Student: The target is 16S rRNA (Guanine(966)-N(2))-methyltransferase RsmD, from Candidatus Pelagibacterales.

Target sequence: MKISGGLLKGKKLFFLKSQNTRPLKNIVKEGIFNVIKHSSLIDVNVKNSKILDLYSGMGTFGIECLSHQAKEVIFVEKDNLAIKYLKNNLELLKISNKIKLFEQEIDFFLKTTKEKEFNIIFLDPPFKDQIYLEHIKTIKKKGIFTNKNLFIIHRENFHENLESIINIDIVKKYGRSRIIFGHV

Starting minibinder: QPVDEAALRRLLERLLAGNASDEEMAAFFREQGLSDDEVEQLREALKYMVKNGISLSELMQMAVGYIEDDDDDDDDDDDDDDDDDDDYRRR

Modelled complex:
């Protein structure tokens, strides 16, 4: 698993191979950043953006954002082993000064956070998890995003009523992965 | 490439005991096919994790995963999706 672009391109990441956590595949990650960079339907840039990385896992998406010169990444992750890998990756890449890590449940983070003005919000929930829809509703209610914003959601099976919650701009498929780009 | 897990375990046991030198670790990881940059990264990561109380089992998992990381492309074991196309429209 390597950083695919930006200032840290080619740096190898430490990752978990487990049923509970899987990293974004390189083709998916590259596809996400190609869409953000090139699509006329996306009006948000990674450079100088504040990123919310929910279900952060090992931080693959958020770290890639920092390589593309994001201003700051907020990571939310509760799994102790995933957090150890995330912290290790941040320390070895010398980017710990551009992040905040909340070692907590997403519900608790969203209820209590003072963080705001997110340009990009990334959700990579376990593919059987339906709770992420409620997280998006809470984010909308709290208004912690910028006027021009971007939600990026990674799913493998897509049977949820997401279009009633956000304005879907683009859906891309990369093998079994579906990446949903939208805004509120 | 597959890592020699028995030799790696012995090295990591010595690291946990404080008996593995930087040179010894570098030589071992270079033999596993890691580049000079990757050797340095793995060495620093292992020392960081030992300092933070990680278990031998977790150290093995980390090192094997890093050494055997195939970064070429997507895993060939992915099935083709059933691509029934979502009804979502791009705007």
């Amino acid at each position: 698993m390597k950083i695919s672009g930006g200032l840290l391109k080619g740096k190898k990441l430490f990752f978990l191979k487990s049923q509970n956590t899987r990293p974004l595949k390189n083709i998916v990650k590259e596809g996400i950043f190609n869409v953000i960079k090139h699509s006329s339907l996306i009006d948000v840039n990674v450079k100088n953006s504040k990123i919310l990385d929910l279900y952060s896992g090992m931080g693959t998406f958020g770290i890639e954002c920092l390589s593309h010169q994001a201003k700051e990444v907020i990571f939310v992750e509760k799994d102790n082993l995933a957090i150890k890998y995330l912290k290790n990756n941040l320390e070895l890449l010398k980017i710990s000064n551009k992040i905040k890590l909340f070692e907590q449940e997403i519900d608790f983070f969203l209820k209590t956070t003072k963080e705001k003005e997110f340009n990009i919000i990334f959700l990579d929930p376990p593919f059987k998890d339906q709770i992420y829809l409620e997280h998006i509703k809470t984010i909308k209610k709290k208004g912690i995003f910028t006027n021009k914003n971007l939600f990026i959601i990674h799913r493998e099976n897509f049977h949820e009523n997401l279009e009633s919650i956000i304005n879907i701009d683009i859906v891309k498929k990369y093998g079994r992965s579906r990446i949903i780009f939208g805004h509120v | 490439q597959p890592v020699d897990e028995a030799a790696l375990r012995r090295l990591l046991e010595r690291l946990l005991a404080g008996n593995a030198s930087d040179e010894e670790m570098a030589a071992f990881f270079r033999e596993q096919g890691l580049s000079d940059d990757e050797v340095e990264q793995l060495r620093e990561a292992l020392k960081y994790m030992v300092k933070n109380g990680i278990s031998l089992s977790e150290l093995m998992q980390m090192a094997v995963g890093y050494i055997e990381d195939d970064d070429d492309d997507d895993d060939d074991d992915d099935d083709d999706d059933d691509d029934d196309d979502d009804d979502y429209r791009r705007r």

Every structure and outcome here is a computed prediction, unconfirmed by experiment.

What do the binder mutations D79→E and D81→E do?

Tutor: Predicted affinity is about unchanged, so the start remains the working design. Binder loop residue D79 grazes target R176, whereas E79 has no lasting contact. In helix 5, D81 brushes target K173 and G175, and E81 only K173. Both mutations keep the charge where contact is already marginal.

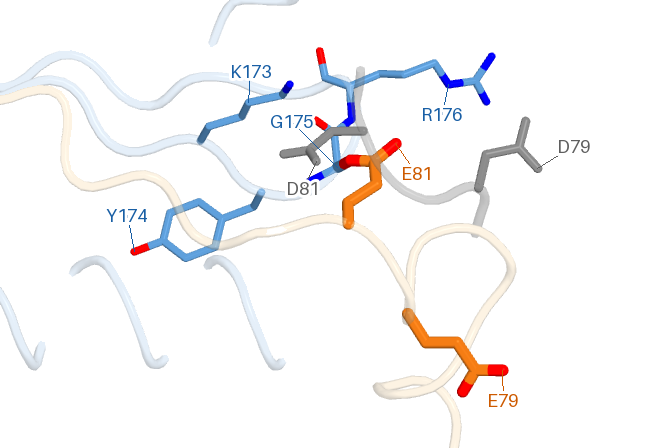
D79→E and D81→E near target K173, G175 and R176, with the old binder overlaid on the new pose, old side chains gray, new ones orange and target residues blue. Each close-up shows one of several predicted models, with close polar atoms joined by dashes; the text goes by what most predictions agree on, which may be fewer bonds.

Student: What about E38→Y with M62→L?

Tutor: That design underperforms in silico and is dropped. In binder helix 3, E38 forms a salt bridge with target K12; tyrosine still lies against the lysine but lacks the charge. In helix 4, L62 keeps methionine's contacts with target F14 and Y85 but loses a backbone hydrogen bond to Y85. Either loss could matter.

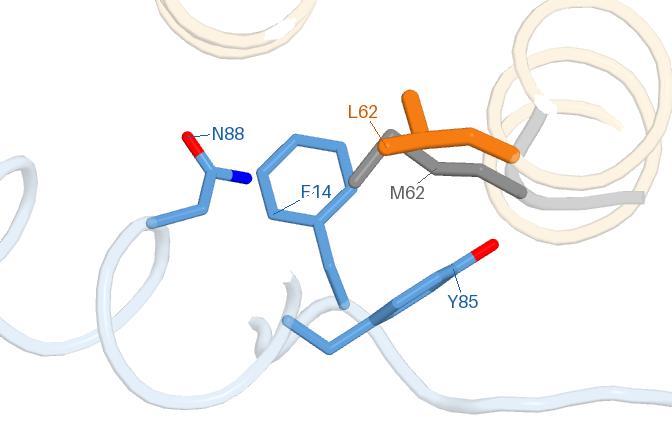
M62→L beside target F14, Y85 and N88.

Student: And D83→Y with Y88→R?

Tutor: It is about level by the score, so neither is kept. Binder position 83 loses a faint touch on target K173, and binder position 88, in the terminal loop, leaves the nonpolar target residues I168 and V171. The pose shifts, and binder Q61 gains a hydrogen bond to the backbone of target K17, which may compensate.

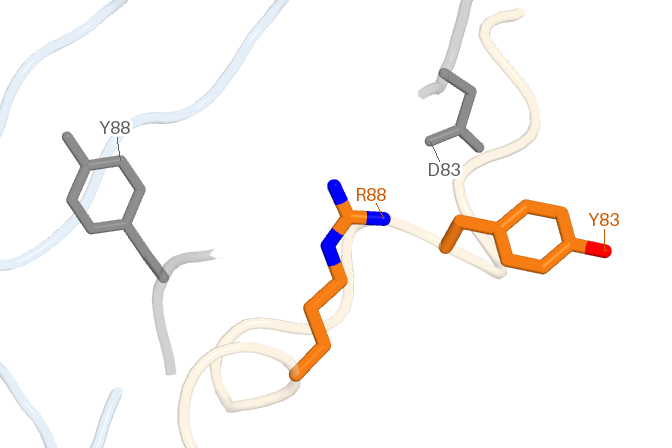
D83→Y and Y88→R, old binder overlaid on the new pose, with no target residue near enough to draw.

Student: How does R90→P fare?

Tutor: Predicted affinity holds about steady, and the working design stays. This binder loop residue trades a glancing contact with target D169 for one with I168, so there seems to be little at stake.

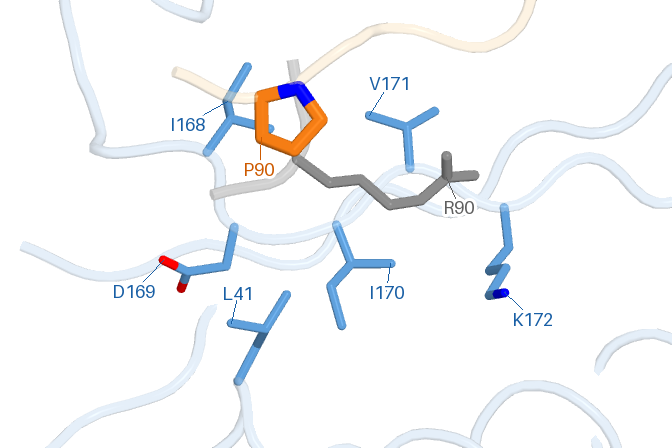
R90→P near target I168, D169 and V171.

Student: What happens with A45→I and D69→V?

Tutor: Predicted affinity falls, and both are discarded. In the working design, A45 in helix 3 rests against target F14, while loop residue D69 hydrogen-bonds to the backbone of target M1 and contacts K12 and F15. The mutant cannot be placed reliably, so its contacts are unknown. Branched isoleucine may crowd the site, and valine's side chain cannot hydrogen-bond, but the effects can't be separated.

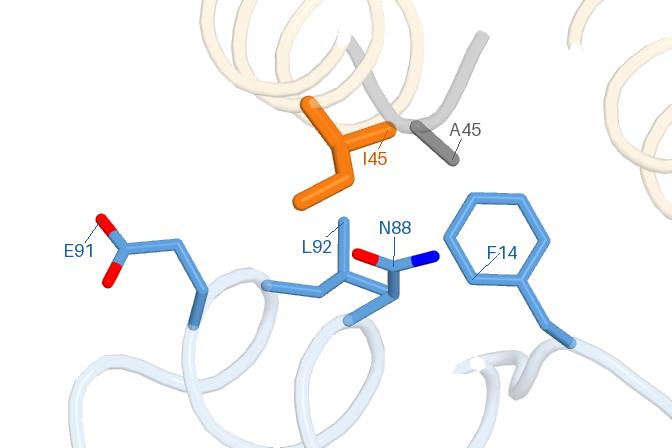
A45→I with target F14, N88, E91 and L92.

Student: Suppose the mutations are A45→Q and D83→E?

Tutor: The design is inferior by the score and is set aside. Binder Q45 keeps target F14, reaches L92 and hydrogen-bonds to N88. However, the pose shifts, parting binder Y48 from target N88 and binder M49 from target K84. E83 loses only a light touch on target K173. Perhaps the longer glutamine gains its contacts at its neighbours' expense.

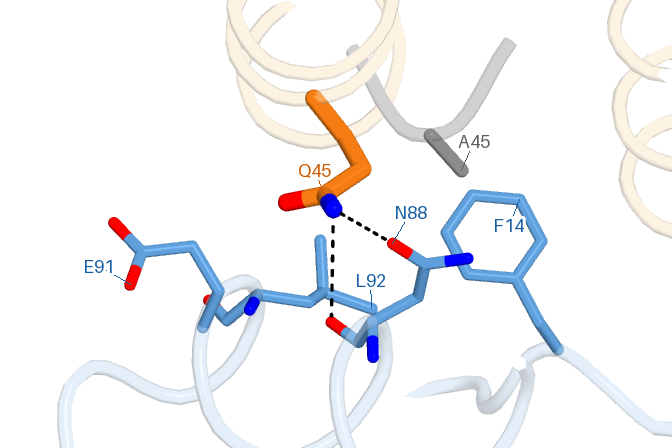
A45→Q among target F14, N88, E91 and L92.

Student: What does R90→I do?

Tutor: It performs much the same in silico and isn't adopted. The pose moves and the binder's faint contact with target D169 disappears, again suggesting that this arginine contributes little.

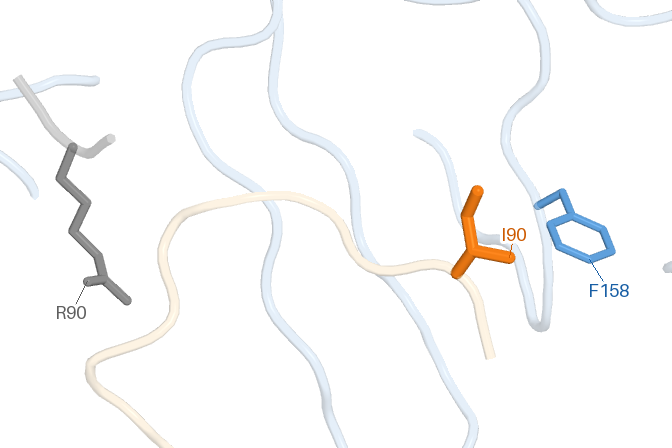
R90→I and target F158, with the old binder overlaid on the new pose.

Student: And D86→W?

Tutor: Predicted affinity hardly moves, so the binder keeps D86. That helix 5 aspartate forms a salt bridge with target R178, whereas tryptophan leans on target V171. The nonpolar contact may replace the charged one, or neither may count for much.

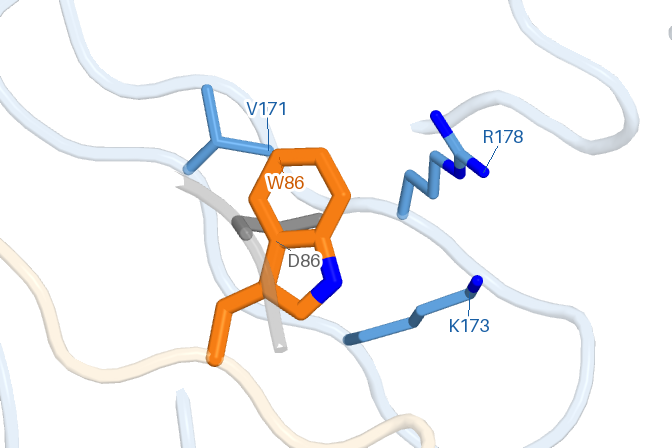
D86→W near target V171, K173 and R178, with the old binder overlaid on the new pose.

Student: How about A45→M with D74→N?

Tutor: Predicted affinity is lower, and neither carries forward. Binder A45 touches target F14 and binder loop residue D74 touches target I27, but the mutant's placement is too uncertain for a comparison. Crowding at 45 would fit the isoleucine and glutamine designs too, although each includes a second mutation.

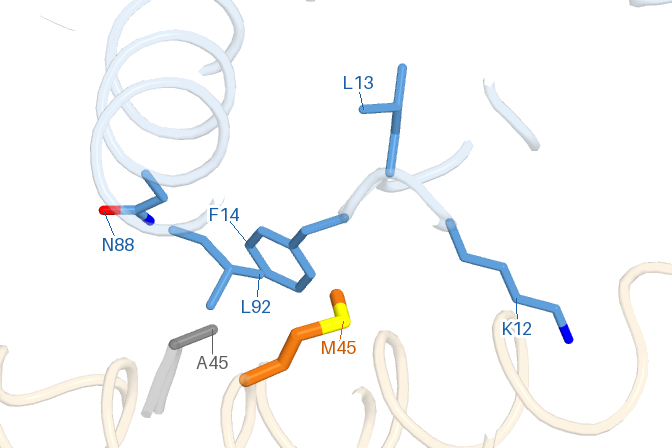
A45→M with target K12, F14, N88 and L92.

Student: What comes of M49→E and E68→W?

Tutor: The pair underperforms in silico and is dropped. In binder helix 3, M49 lies against target K84 and N88; glutamate makes a salt bridge with the first and a hydrogen bond with the second. Binder position 68 has no stable contact either way. As the pose shifts, binder D73 gains a salt bridge with target K17, but target K12 loses its bridge to binder E38 and its contact with D69, and binder Y48 leaves target N88. The new polar pairings apparently don't repay those losses.

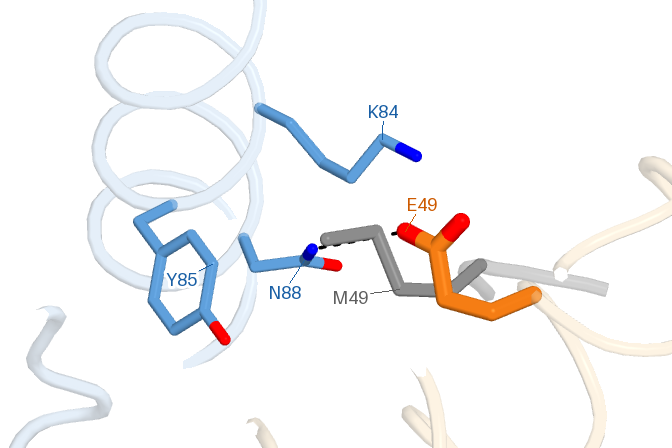
M49→E beside target K84, Y85 and N88.

Student: What about A45→S?

Tutor: Predicted affinity rises, and this becomes the working design. With a shift in pose, binder S45 keeps the contact with target F14 and adds a hydrogen bond to target N88. As the only mutation, it earns the credit. Glutamine makes that bond too, so serine's advantage is plausibly that it supplies a polar group while staying nearly as small as alanine.

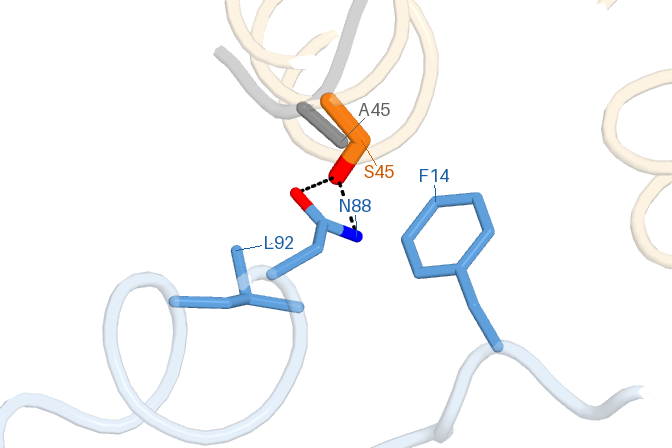
A45→S beside target F14, N88 and L92.

Student: On that background, what do D84→G and R89→I do?

Tutor: The design is comparable by the score, so neither is taken up. Binder position 84, in helix 5, has no persistent contact before or after. In the shifted pose, binder loop position 89 goes from no regular contact to just skimming target D169.

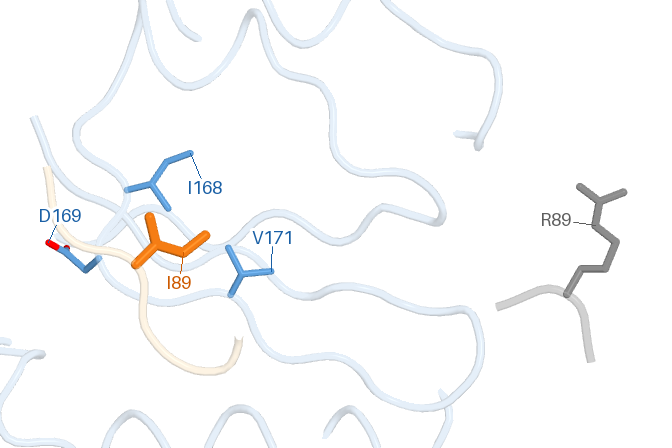
R89→I near target I168, D169 and V171, with the old binder overlaid on the new pose.

Student: And R89→I together with I54→L?

Tutor: This outperforms the working design in silico, and both carry forward. Binder loop residue I54 only grazes target L81 and K84, while leucine settles against K84, whose long side chain offers nonpolar surface. Binder I89 now rests on target V171. The pose shifts, binder N52 gains a backbone hydrogen bond to target K84, and binder E58 leaves target L81. The previous design makes I54→L the tempting explanation, but I89 sits differently here, so neither is isolated.

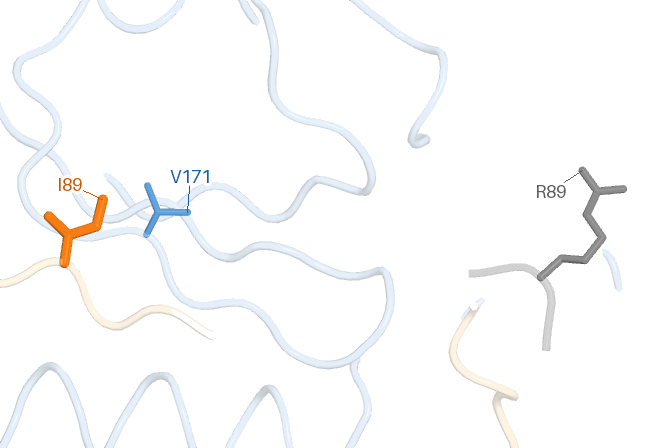
R89→I and target V171, with the old binder overlaid on the new pose.

Student: What is the effect of S45→D with M62→R?

Tutor: Predicted affinity is far lower, and both are rejected. Binder S45 and M62 both touch target F14, with S45 also bonding to target N88 and M62 touching Y85. No dependable pose emerges for the mutant. Burying charges beside aromatic rings could carry a heavy cost in lost hydration, though either mutation might dominate.

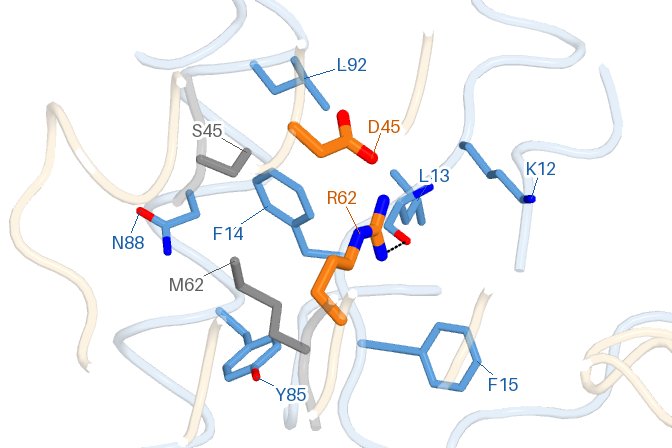
S45→D and M62→R with target F14, Y85, N88 and L92.

Student: How do L42→M and Y48→F fare?

Tutor: The result is superior by the score and becomes the working design. Both sit in binder helix 3. M42 keeps leucine's contact with target F14, while F48 retains target N88 and adds K87. The pose shifts, bringing binder Y66 against target L13. Flexible methionine and a ring without its hydroxyl may let the helix fit more closely, but the credit belongs to the pair.

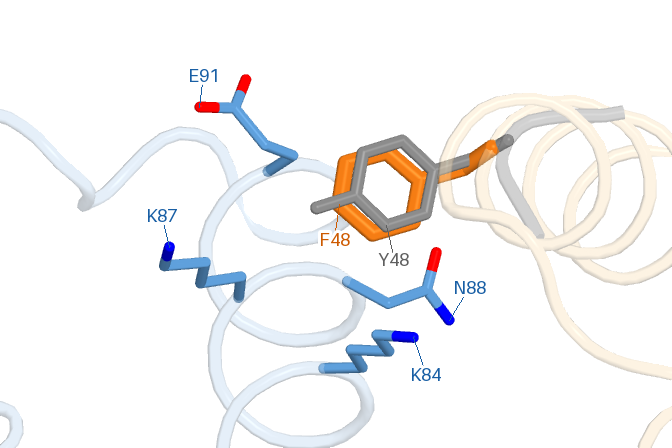
Y48→F beside target K84, K87, N88 and E91.

Student: What about Y88→E and R90→V?

Tutor: Predicted affinity stays about the same, and neither is retained. In the working design, neither binder loop residue holds a steady contact. In the shifted pose, E88 forms a salt bridge with target K172 and V90 meets target L41. The contacts don't explain why no gain follows.

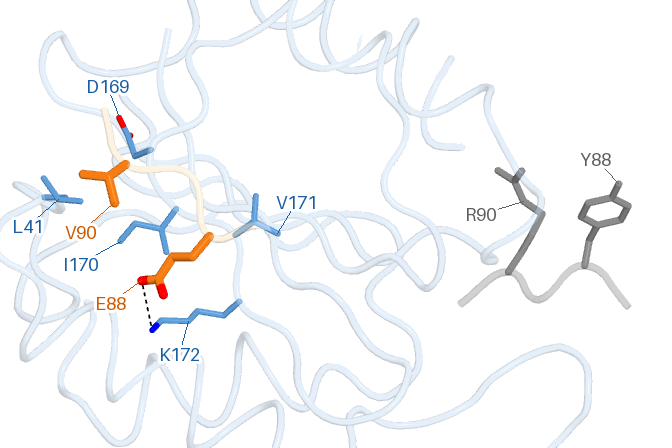
Y88→E and R90→V near target L41 and K172, with the old binder overlaid on the new pose.

Student: And D85→A with R90→V?

Tutor: It roughly ties in silico, leaving the working design in place. Binder position 85, in helix 5, has no lasting contact as either residue. The pose shifts and V90 again meets target L41 without evident benefit, perhaps because this end of the binder is only loosely positioned.

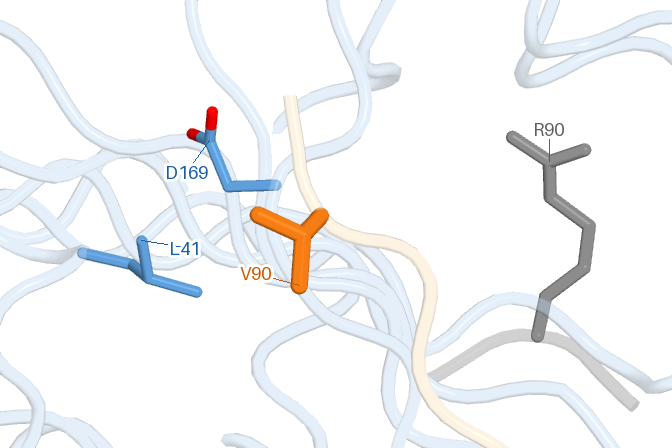
R90→V near target L41 and D169, with the old binder overlaid on the new pose.

Student: Which design is best overall?

Tutor: The one carrying L42→M, A45→S, Y48→F, I54→L and R89→I. Its predicted affinity is far higher than the start's, and its interface is modelled with confidence.

Final sequence: QPVDEAALRRLLERLLAGNASDEEMAAFFREQGLSDDEVEQMRESLKFMVKNGLSLSELMQMAVGYIEDDDDDDDDDDDDDDDDDDDYIRR

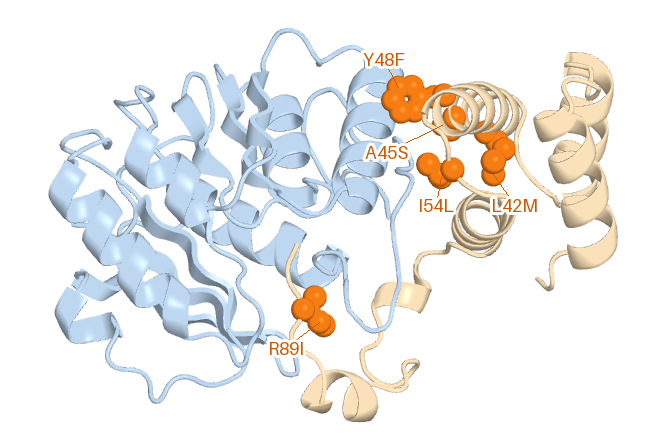
The whole final complex, with the target pale blue, the binder pale orange and side chains that differ from the start as orange spheres.

Student: So what does this target want from a binder?

Tutor: The predictions favor an interface carried by binder helices 3 and 4 and their adjoining loops, covering the target's loop around F14 and its helix around N88. Binder M42, M62 and Y66 give target F14 nonpolar and aromatic partners, while F48, M49 and L54 lay nonpolar side chains along the target helix. At binder position 45, small, neutral serine is favored, touching target F14 and hydrogen-bonding to N88.

Polar contacts complete the site. Acidic binder E38 pairs with target K12, binder Q61 and D69 bond to the target backbone at K17 and M1, and binder N52 and Y66 make backbone hydrogen bonds with target K84 and K12.

The predictions disfavor designs with bulk or charge at binder position 45, glutamate at 49, or replacements for E38, M62 or D69, though all those warnings come from paired mutations. Designs altered only from binder position 79 onward show no clear gain, even with added contacts, so the predictions favor refining the fit around target F14, K84 and N88.